A methionine on a helix of the target, a DUF3846 domain-containing protein, lay in the middle of the binding site, with proline, threonine and isoleucine along the same helix and charged loops nearby. The design was a helical minibinder of 66 residues. All structures and outcomes described here were computed, and none was measured in the laboratory.

Target sequence: MNNVLCLGGDAEARDSNERNAKMTRAKVLKIPARGEWSFDEVETDGEGCIQLEAMQSLVGGDIERWCLQGHGLDGLDLFLDEEGKLKEKSYNPKATILSMILLHDDCIVGDAFVCGSDAEGNSVGLTESQELALRRRLSDLGI

Starting binder sequence: MRVSREAYEDLLELFRILYRLAKKRGQYDLAEKLKEVFDAFERNGGDPEEVFKKLLKIARIVLRRR

Structure prediction before any mutation:
């Protein structure tokens, strides 16, 4: 069930199209299998929650979720293609290293991304402090 | 058997990241183990997935320790 209590804009956005624009875009960390990671914006449902179709487009398939909590990245989820290995997608070294704190036996393949999670379990954009935490972690890992 | 260019580039990237990290942390034994795995792959080839898993086993130790 969706929760409309996503972290909204300030009081100025409350009565303008600026609030709607801020609610329609969410910042995520994209980690493509090839190339450099980047922080980009993706579309939401207009209430700040990232749509399943946008998530599927980012990974190129049905999504699988890995929580990053317990490693300085609480509230963040990493998403990847559930069937990436069956599709023989390329290895993703950067996403694999980022996820290794969870001691997975497998490597990540295909494009991946990281976003936030609210108290109701909805996927939401990264806050500024979450972006800074990710940048610090990526730097510490040498990615 | 020849490994695809993409798989080689992925393995090289993983190795470089882990090798630099292990050396930065003073884990020279682990850095040498990573190099042994990757050098053997470069000499003899092999299944990229098996090489990835070997590198990741060492990486797990690097990431859990100081």
């Amino acid at each position: 069930m969706n929760n409309v209590l996503c972290l909204g804009g300030d009081a100025e956005a409350r009565d303008s199209n600026e609030r709607n624009a801020k609610m329609t875009r969410a910042k995520v960390l994209k980690i493509p299998a090839r190339g450099e990671w980047s922080f980009d914006e993706v579309e939401t449902d207009g209430e700040g929650c990232i749509q399943l179709e946008a998530m599927q487009s980012l990974v190129g398939g049905d999504i699988e979720r890995w929580c990053l909590q317990g490693h300085g990245l609480d509230g963040l989820d990493l998403f990847l293609d559930e069937e990436g290995k069956l599709k023989e997608k390329s290895y993703n070294p950067k996403a694999t290293i980022l996820s290794m704190i969870l001691l997975h036996d497998d490597c990540i393949v295909g494009d991946a991304f990281v976003c936030g999670s609210d108290a109701e379990g909805n996927s939401v954009g990264l806050t500024e402090s979450q972006e800074l935490a990710l940048r610090r972690r990526l730097s510490d890992l040498g990615i | 058997m020849r490994v695809s260019r993409e798989a080689y580039e992925d393995l090289l990237e993983l190795f470089r990241i882990l090798y630099r990290l292990a050396k930065k942390r003073g884990q020279y034994d682990l850095a040498e183990k990573l190099k042994e795995v990757f050098d053997a792959f470069e000499r003899n080839g092999g299944d990229p997935e098996e090489v990835f898993k070997k590198l990741l086993k060492i990486a797990r130790i690097v990431l859990r320790r100081r």

In the starting model, the binder's helix 3 set Leu56, Arg60 and Leu63 around that methionine, Met100, and placed Phe52 against the target's Tyr91 and Cys107. Helix 1 covered the target's Ile97 with Leu14, Ile17 and Leu18, while its acidic residues paired with the target's Arg34 and Lys94.

Trial 1, E6Q+E9K+E49D+R64K, left predicted affinity essentially unchanged. Reversing the charge at binder position 9 removed a salt bridge to the target's Arg34, and the bridge from binder Asp10 went too. Gln6 hydrogen-bonded to that arginine, Asp49 gained hydrogen bonds to the target's Tyr91, and Lys64 only grazed the target's Leu103. Gains and losses may have cancelled, and the starting design remained the running best.

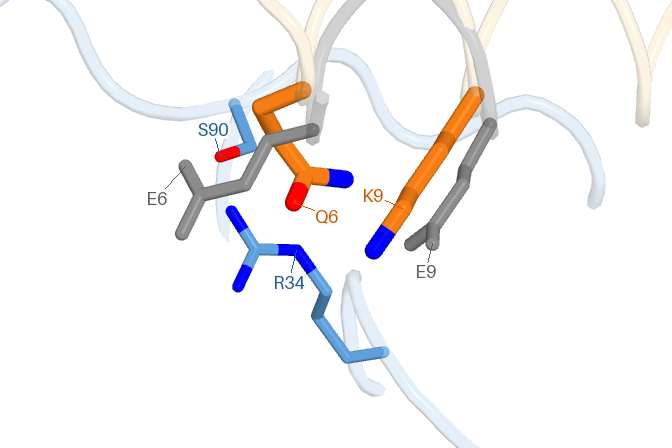
E6Q and E9K beside target Arg34 and Ser90, with old side chains in gray, new ones in orange and target residues in blue. Only one of the repeated predictions is pictured each time, with dashes for its possible hydrogen bonds; the description keeps to bonds found in a majority of the models.

In trial 2, F52K was predicted to impair binding severely. The binder's phenylalanine had rested against both Tyr91 and Cys107 of the target, whereas lysine kept only the tyrosine. New contacts from helix 1 did not compensate. A flexible, charged side chain was probably a poor substitute for a broad nonpolar ring here.

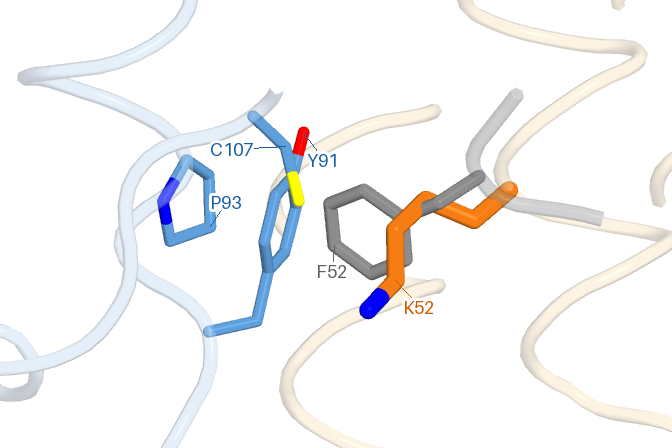
F52K with target Tyr91, Pro93 and Cys107.

Trial 3, E9D+L18V+K53N+L56M, gave a poorer predicted binder. The shorter Asp9 lost the salt bridge to the target's Arg34, and Met56 kept the target's Thr96 and Met100 but let go of Cys107. Val18 still met the target's Ile97, and position 53 had no lasting contact before or after. Either loss could have contributed.

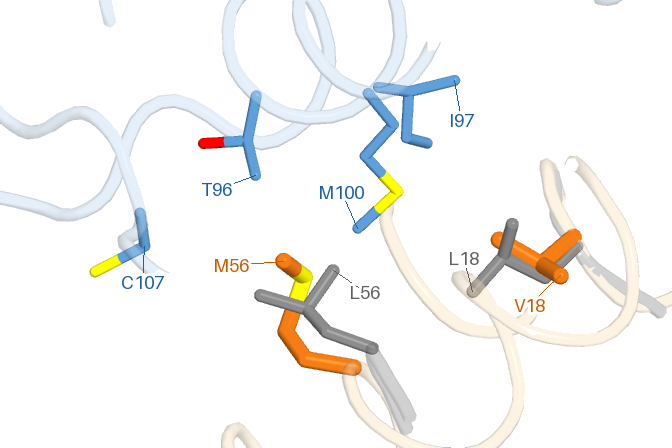
L56M and L18V with target Thr96, Ile97, Met100 and Cys107.

D10S+A59G+R60L, in trial 4, outperformed the running best in silico. Ser10 gave up the aspartate's salt bridge to target Arg34, but kept the hydrogen bond to the target's Tyr91 backbone and added packing against Pro93. Binder Glu6 also left the arginine. On helix 3, Gly59 brushed the target's Met100, and Leu60 stayed on that methionine without reaching Leu103. Uncharged side chains may have suited these largely nonpolar surfaces, though no single mutation could be credited. All three were carried forward.

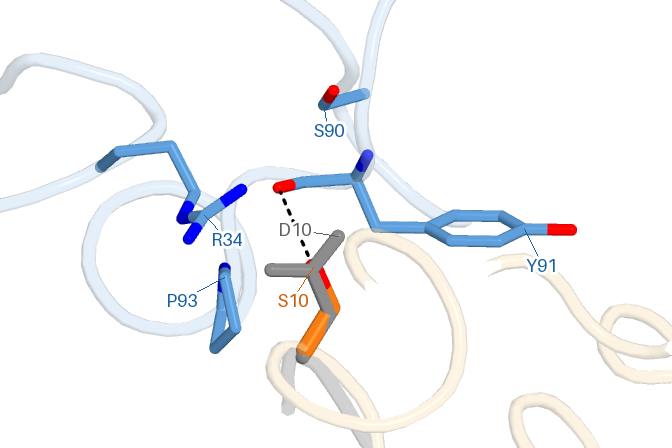
D10S with target Arg34, Ser90, Tyr91 and Pro93.

Trial 5 introduced L14V+L18F+L56N, and predicted affinity was lower. Phe18 added a contact with the target's Met100, but Val14 no longer reached the target's Ile97, and Asn56 lost the target's Thr96 and Cys107. A polar amide in the space that leucine had filled was one plausible cost.

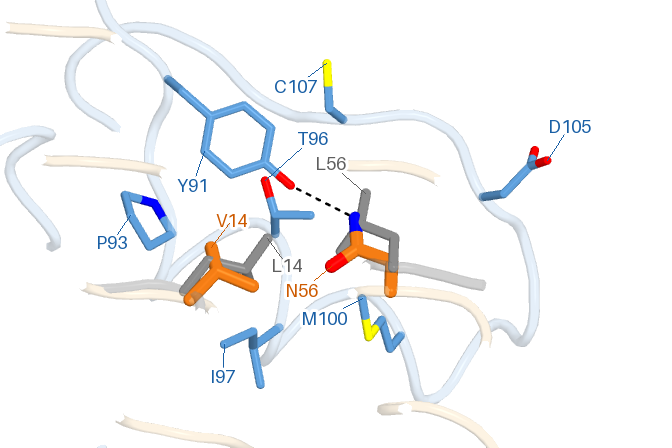
L56N and L14V among target Tyr91, Pro93, Thr96, Ile97, Met100 and Cys107.

In trial 6, E9D+L21M+L56W underperformed in silico by a wide margin. Trp56 kept the target's Met100 but traded Thr96 and Cys107 for the loop residues His104, Asp105 and Asp106, which suggested that the ring was too large for leucine's place. Asp9 scarcely reached the target's Arg34, while Met21 preserved the contact with the target's Leu141.

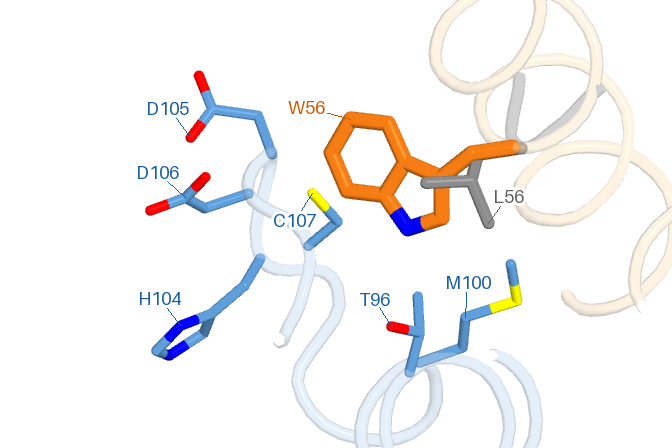
L56W with target Thr96, Met100 and the loop from His104 to Cys107.

L60A, alone in trial 7, was computed to be neutral. Alanine retained little of the leucine's packing against the target's Met100, so that contact apparently contributed little. Leu60 stayed in the running best.

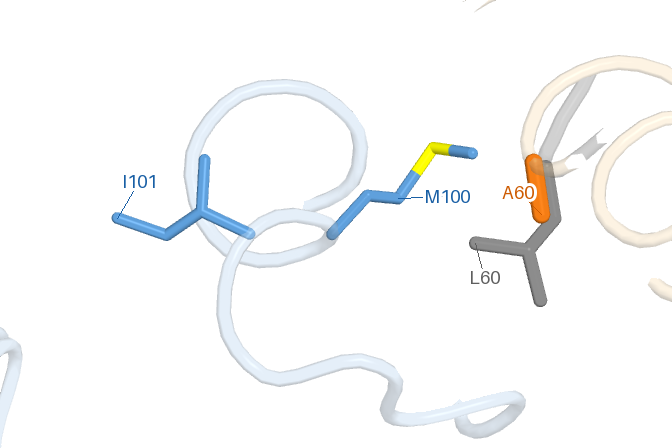
L60A with target Met100 and Ile101.

Trial 8, L63E, was predicted to improve binding. Glutamate still lay against the target's Met100, as leucine had, and added a salt bridge to the target's Arg137, a likely source of the gain. Elsewhere, binder Leu18 reached Met100 and binder Lys24 hydrogen-bonded to the backbone of target Asp140. Against that, binder Arg25 came close to the like-charged Arg137, Ser10 lost its hydrogen bond to target Tyr91, and Leu56 left target Cys107. The mutation was kept.

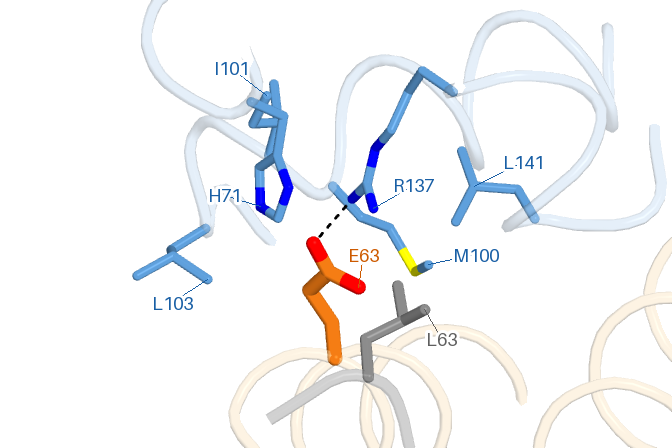
L63E with target Met100, Leu103, Arg137 and Leu141.

With L60G in trial 9, predicted affinity hardly moved. Binder Leu60 by then touched the target's Met100, Leu103, His104 and Asp105, and glycine gave up nearly all of this. Binder Glu49 gained a salt bridge to target Lys85 but also approached the like-charged Asp106. As with alanine, a large side chain at position 60 seemed dispensable, and the running best stood.

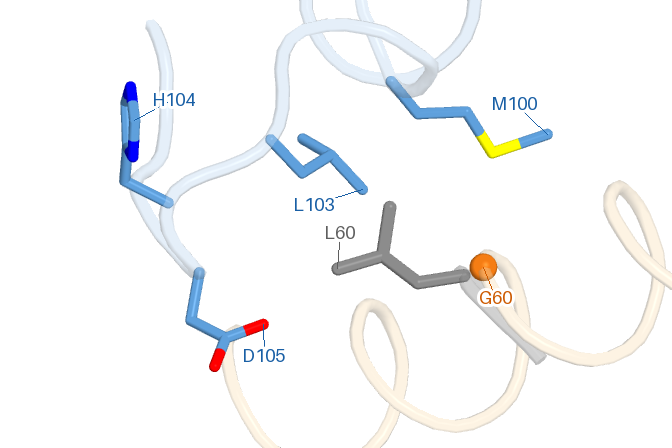
L60G with target Met100, Leu103, His104 and Asp105.

Trial 10, E13W+I17M+R25Y, produced a much poorer predicted binder. Trp13 lost the salt bridge to target Lys94, Tyr25 lost the one to target Asp140, and Met17 held neither of the isoleucine's target partners, Ile97 and Ile143. The binder shifted on the site, and its Leu18 and Leu21 came away as well. Replacing two charged residues with bulky aromatics may have unseated helix 1.

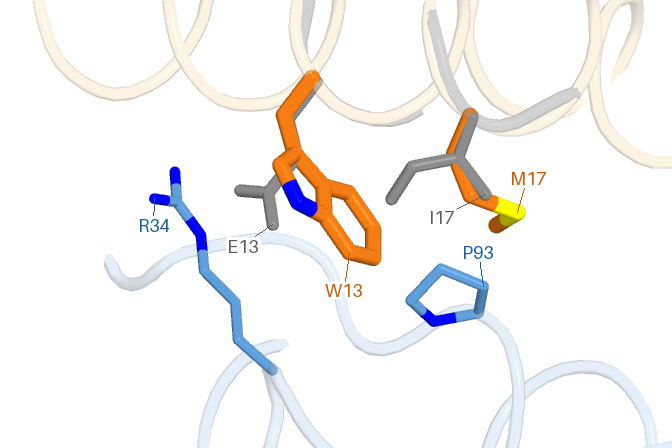
E13W and I17M with target Arg34 and Pro93, the old binder overlaid on the new pose.

E6K+L18I+L21I was computed to be unfavorable in trial 11. Lys6 gave up the glutamate's hydrogen bond to target Ser90 and lay against target Arg34, bringing two positive side chains together. Ile18 kept the target's Ile97 but lost Met100, while Ile21 stayed on the target's Leu141. Repulsion or thinner packing could have outweighed a new hydrogen bond from binder Arg20 to the backbone of target Gly142.

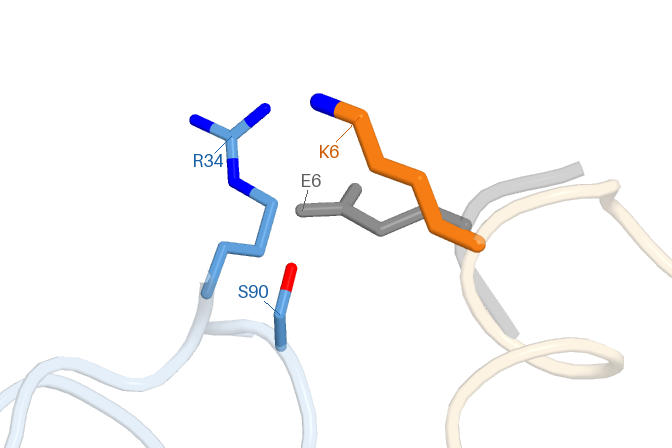
E6K with target Arg34 and Ser90.

Trial 12 made L14V on its own, with no appreciable change in predicted binding. Valine again kept the target's Pro93 and lost Ile97, amid scattered gains and losses elsewhere, and it was not adopted. Although the background differed, this hinted that L18F or L56N had been the greater liability in trial 5.

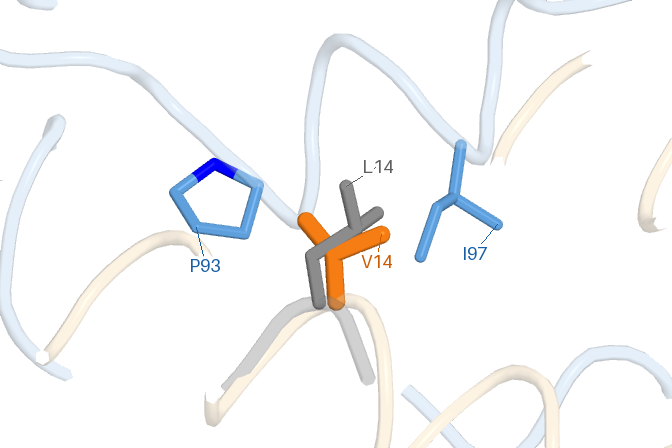
L14V with target Pro93 and Ile97.

For E6V+L14Q+L18K+L56E, in trial 13, predicted affinity was far lower. The binder could not be placed reliably on the target, so there were no new contacts to interpret. The three leucines had covered the target's Pro93, Thr96, Ile97 and Met100, and making them polar or charged probably removed much of the hydrophobic interface. In the earlier pose, Glu56 would also have faced the target's acidic Asp105 and Asp106.

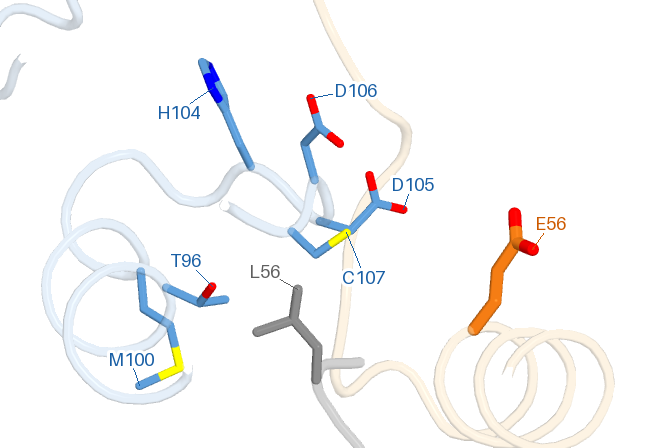
L56E overlaid on the earlier design's pose, with target Thr96, Met100 and His104 to Cys107.

Trial 14, M1S+L56V+E63M+R64S, yielded a better predicted binder. Met63 exchanged the salt bridge to target Arg137 for nonpolar packing that spanned the target's Met100 and Leu141. Binder Arg25 no longer sat near Arg137, and binder Lys57 formed a salt bridge with target Asp105. Val56 touched only Met100, so the leucine's wider reach seemed unnecessary in this setting. Ser1 made no lasting contact, and Ser64 only skimmed target Leu103. The contributions could not be separated, and all four mutations entered the running best.

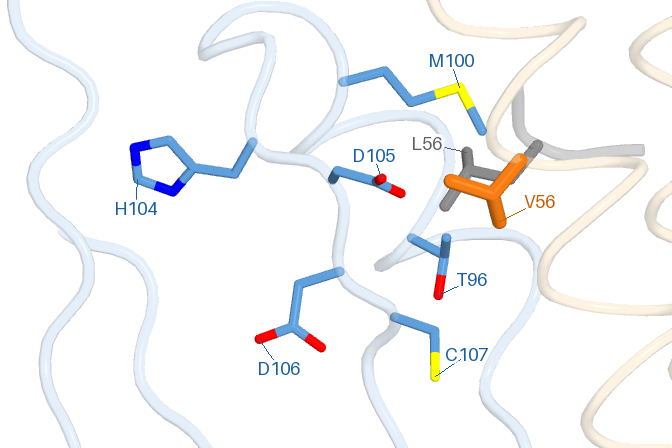
L56V with target Thr96, Met100 and His104 to Cys107.

In trial 15, I17M performed on a par with the running best in silico and was not retained. Isoleucine had touched the target's Ile97, and methionine added Pro93, Lys94 and Ile143 without evident benefit. Its tolerance here pointed toward E13W or R25Y as the trouble in trial 10.

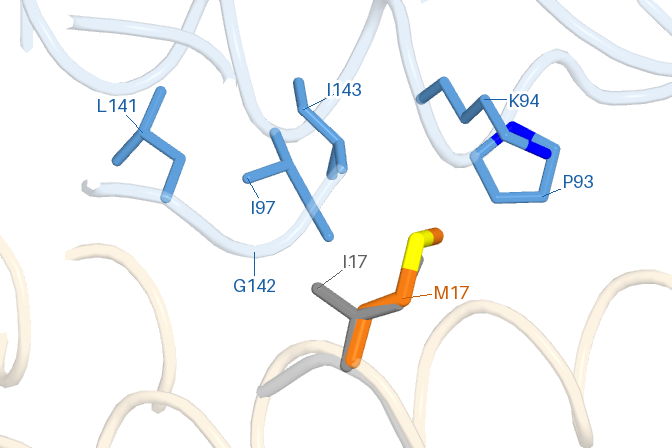
I17M with target Pro93, Lys94, Ile97 and Leu141 to Ile143.

Trial 16, E6N, had little effect on predicted affinity. Asparagine hydrogen-bonded to the target's Arg34 in place of Ser90 and still packed against the arginine. One polar contact seemed about as useful as the other, and the binder kept Glu6.

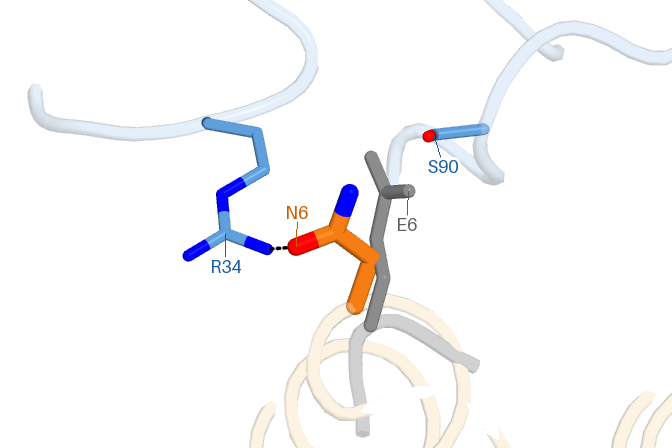
E6N with target Arg34 and Ser90.

With K53M in trial 17, predicted affinity was higher. Lysine had made no persistent contact, whereas methionine lay along the target's Asp105, Asp106 and Cys107, and binder Phe52 regained the target's Pro93. Despite its charge, this loop apparently offered useful packing surface to a flexible nonpolar side chain. Met53 was carried forward.

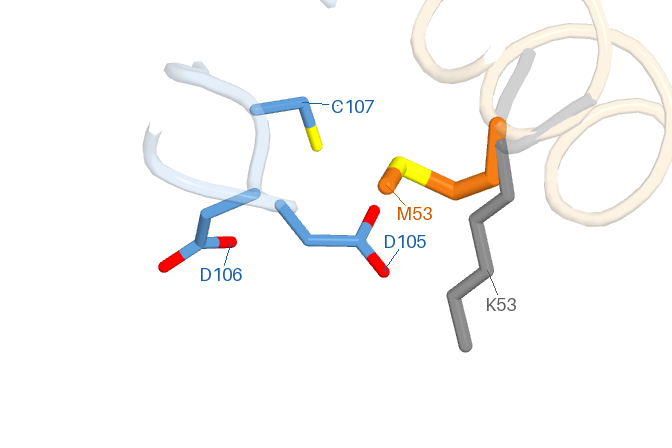
K53M with target Asp105, Asp106 and Cys107.

Trial 18, K23R+E49S+R65S, was computed to be neither favorable nor unfavorable. Ser49 preserved the backbone hydrogen bond to the target's Tyr91, and binder positions 23 and 65 stayed out of the interface. Extra packing by binder Glu13 and Ile17 made no evident difference, and the mutations were not kept.

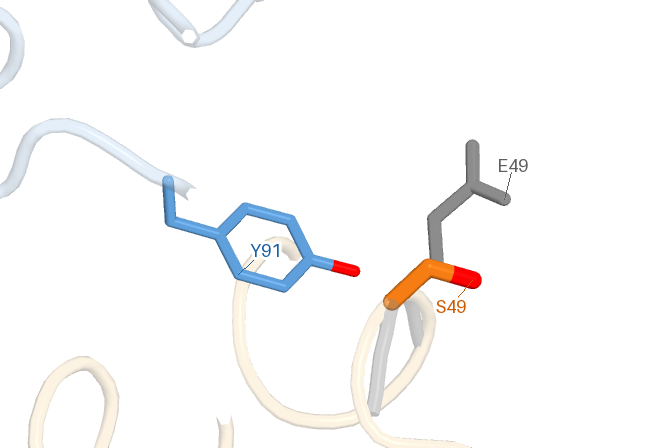
E49S with target Tyr91.

The best design overall came from trial 17 and was a far better predicted binder than the start, with a confidently modelled interface. Relative to the starting sequence, it carried M1S+D10S+K53M+L56V+A59G+R60L+L63M+R64S.

Final binder sequence: SRVSREAYESLLELFRILYRLAKKRGQYDLAEKLKEVFDAFERNGGDPEEVFMKLVKIGLIVMSRR

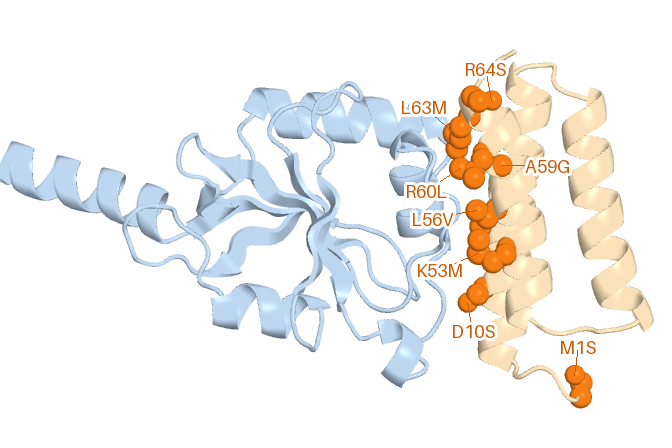
The whole final complex, with the target in pale blue, the binder in pale orange and side chains that differ from the start as orange spheres.

The predictions favored a binder with a nonpolar face over the target's Tyr91, Pro93, Ile97, Met100 and Leu141. On binder helix 3, single mutations supported phenylalanine over lysine at position 52 and methionine over lysine at 53. Position 56 did best with leucine or valine, while methionine, asparagine, tryptophan and glutamate appeared only in poorer predicted binders, always alongside other mutations. Position 63 was best served by a side chain that touched Met100 and reached a second target residue, whether glutamate to Arg137 or methionine to Leu141. Position 60 tolerated even glycine.

On binder helix 1, the favored designs kept Leu18 and Leu21, a small serine at 10 and aliphatic residues at 14 and 17, where valine and methionine, respectively, were also tolerated. At the rim, binder Glu9, Glu13 and Lys57 paired with the target's Arg34, Lys94 and Asp105, and position 6 accepted glutamate or asparagine. The changes to avoid, going by the largest predicted losses, were lysine at 52, several polar or charged replacements among the central leucines, and combinations that put bulky aromatics at 56 or at 13 and 25.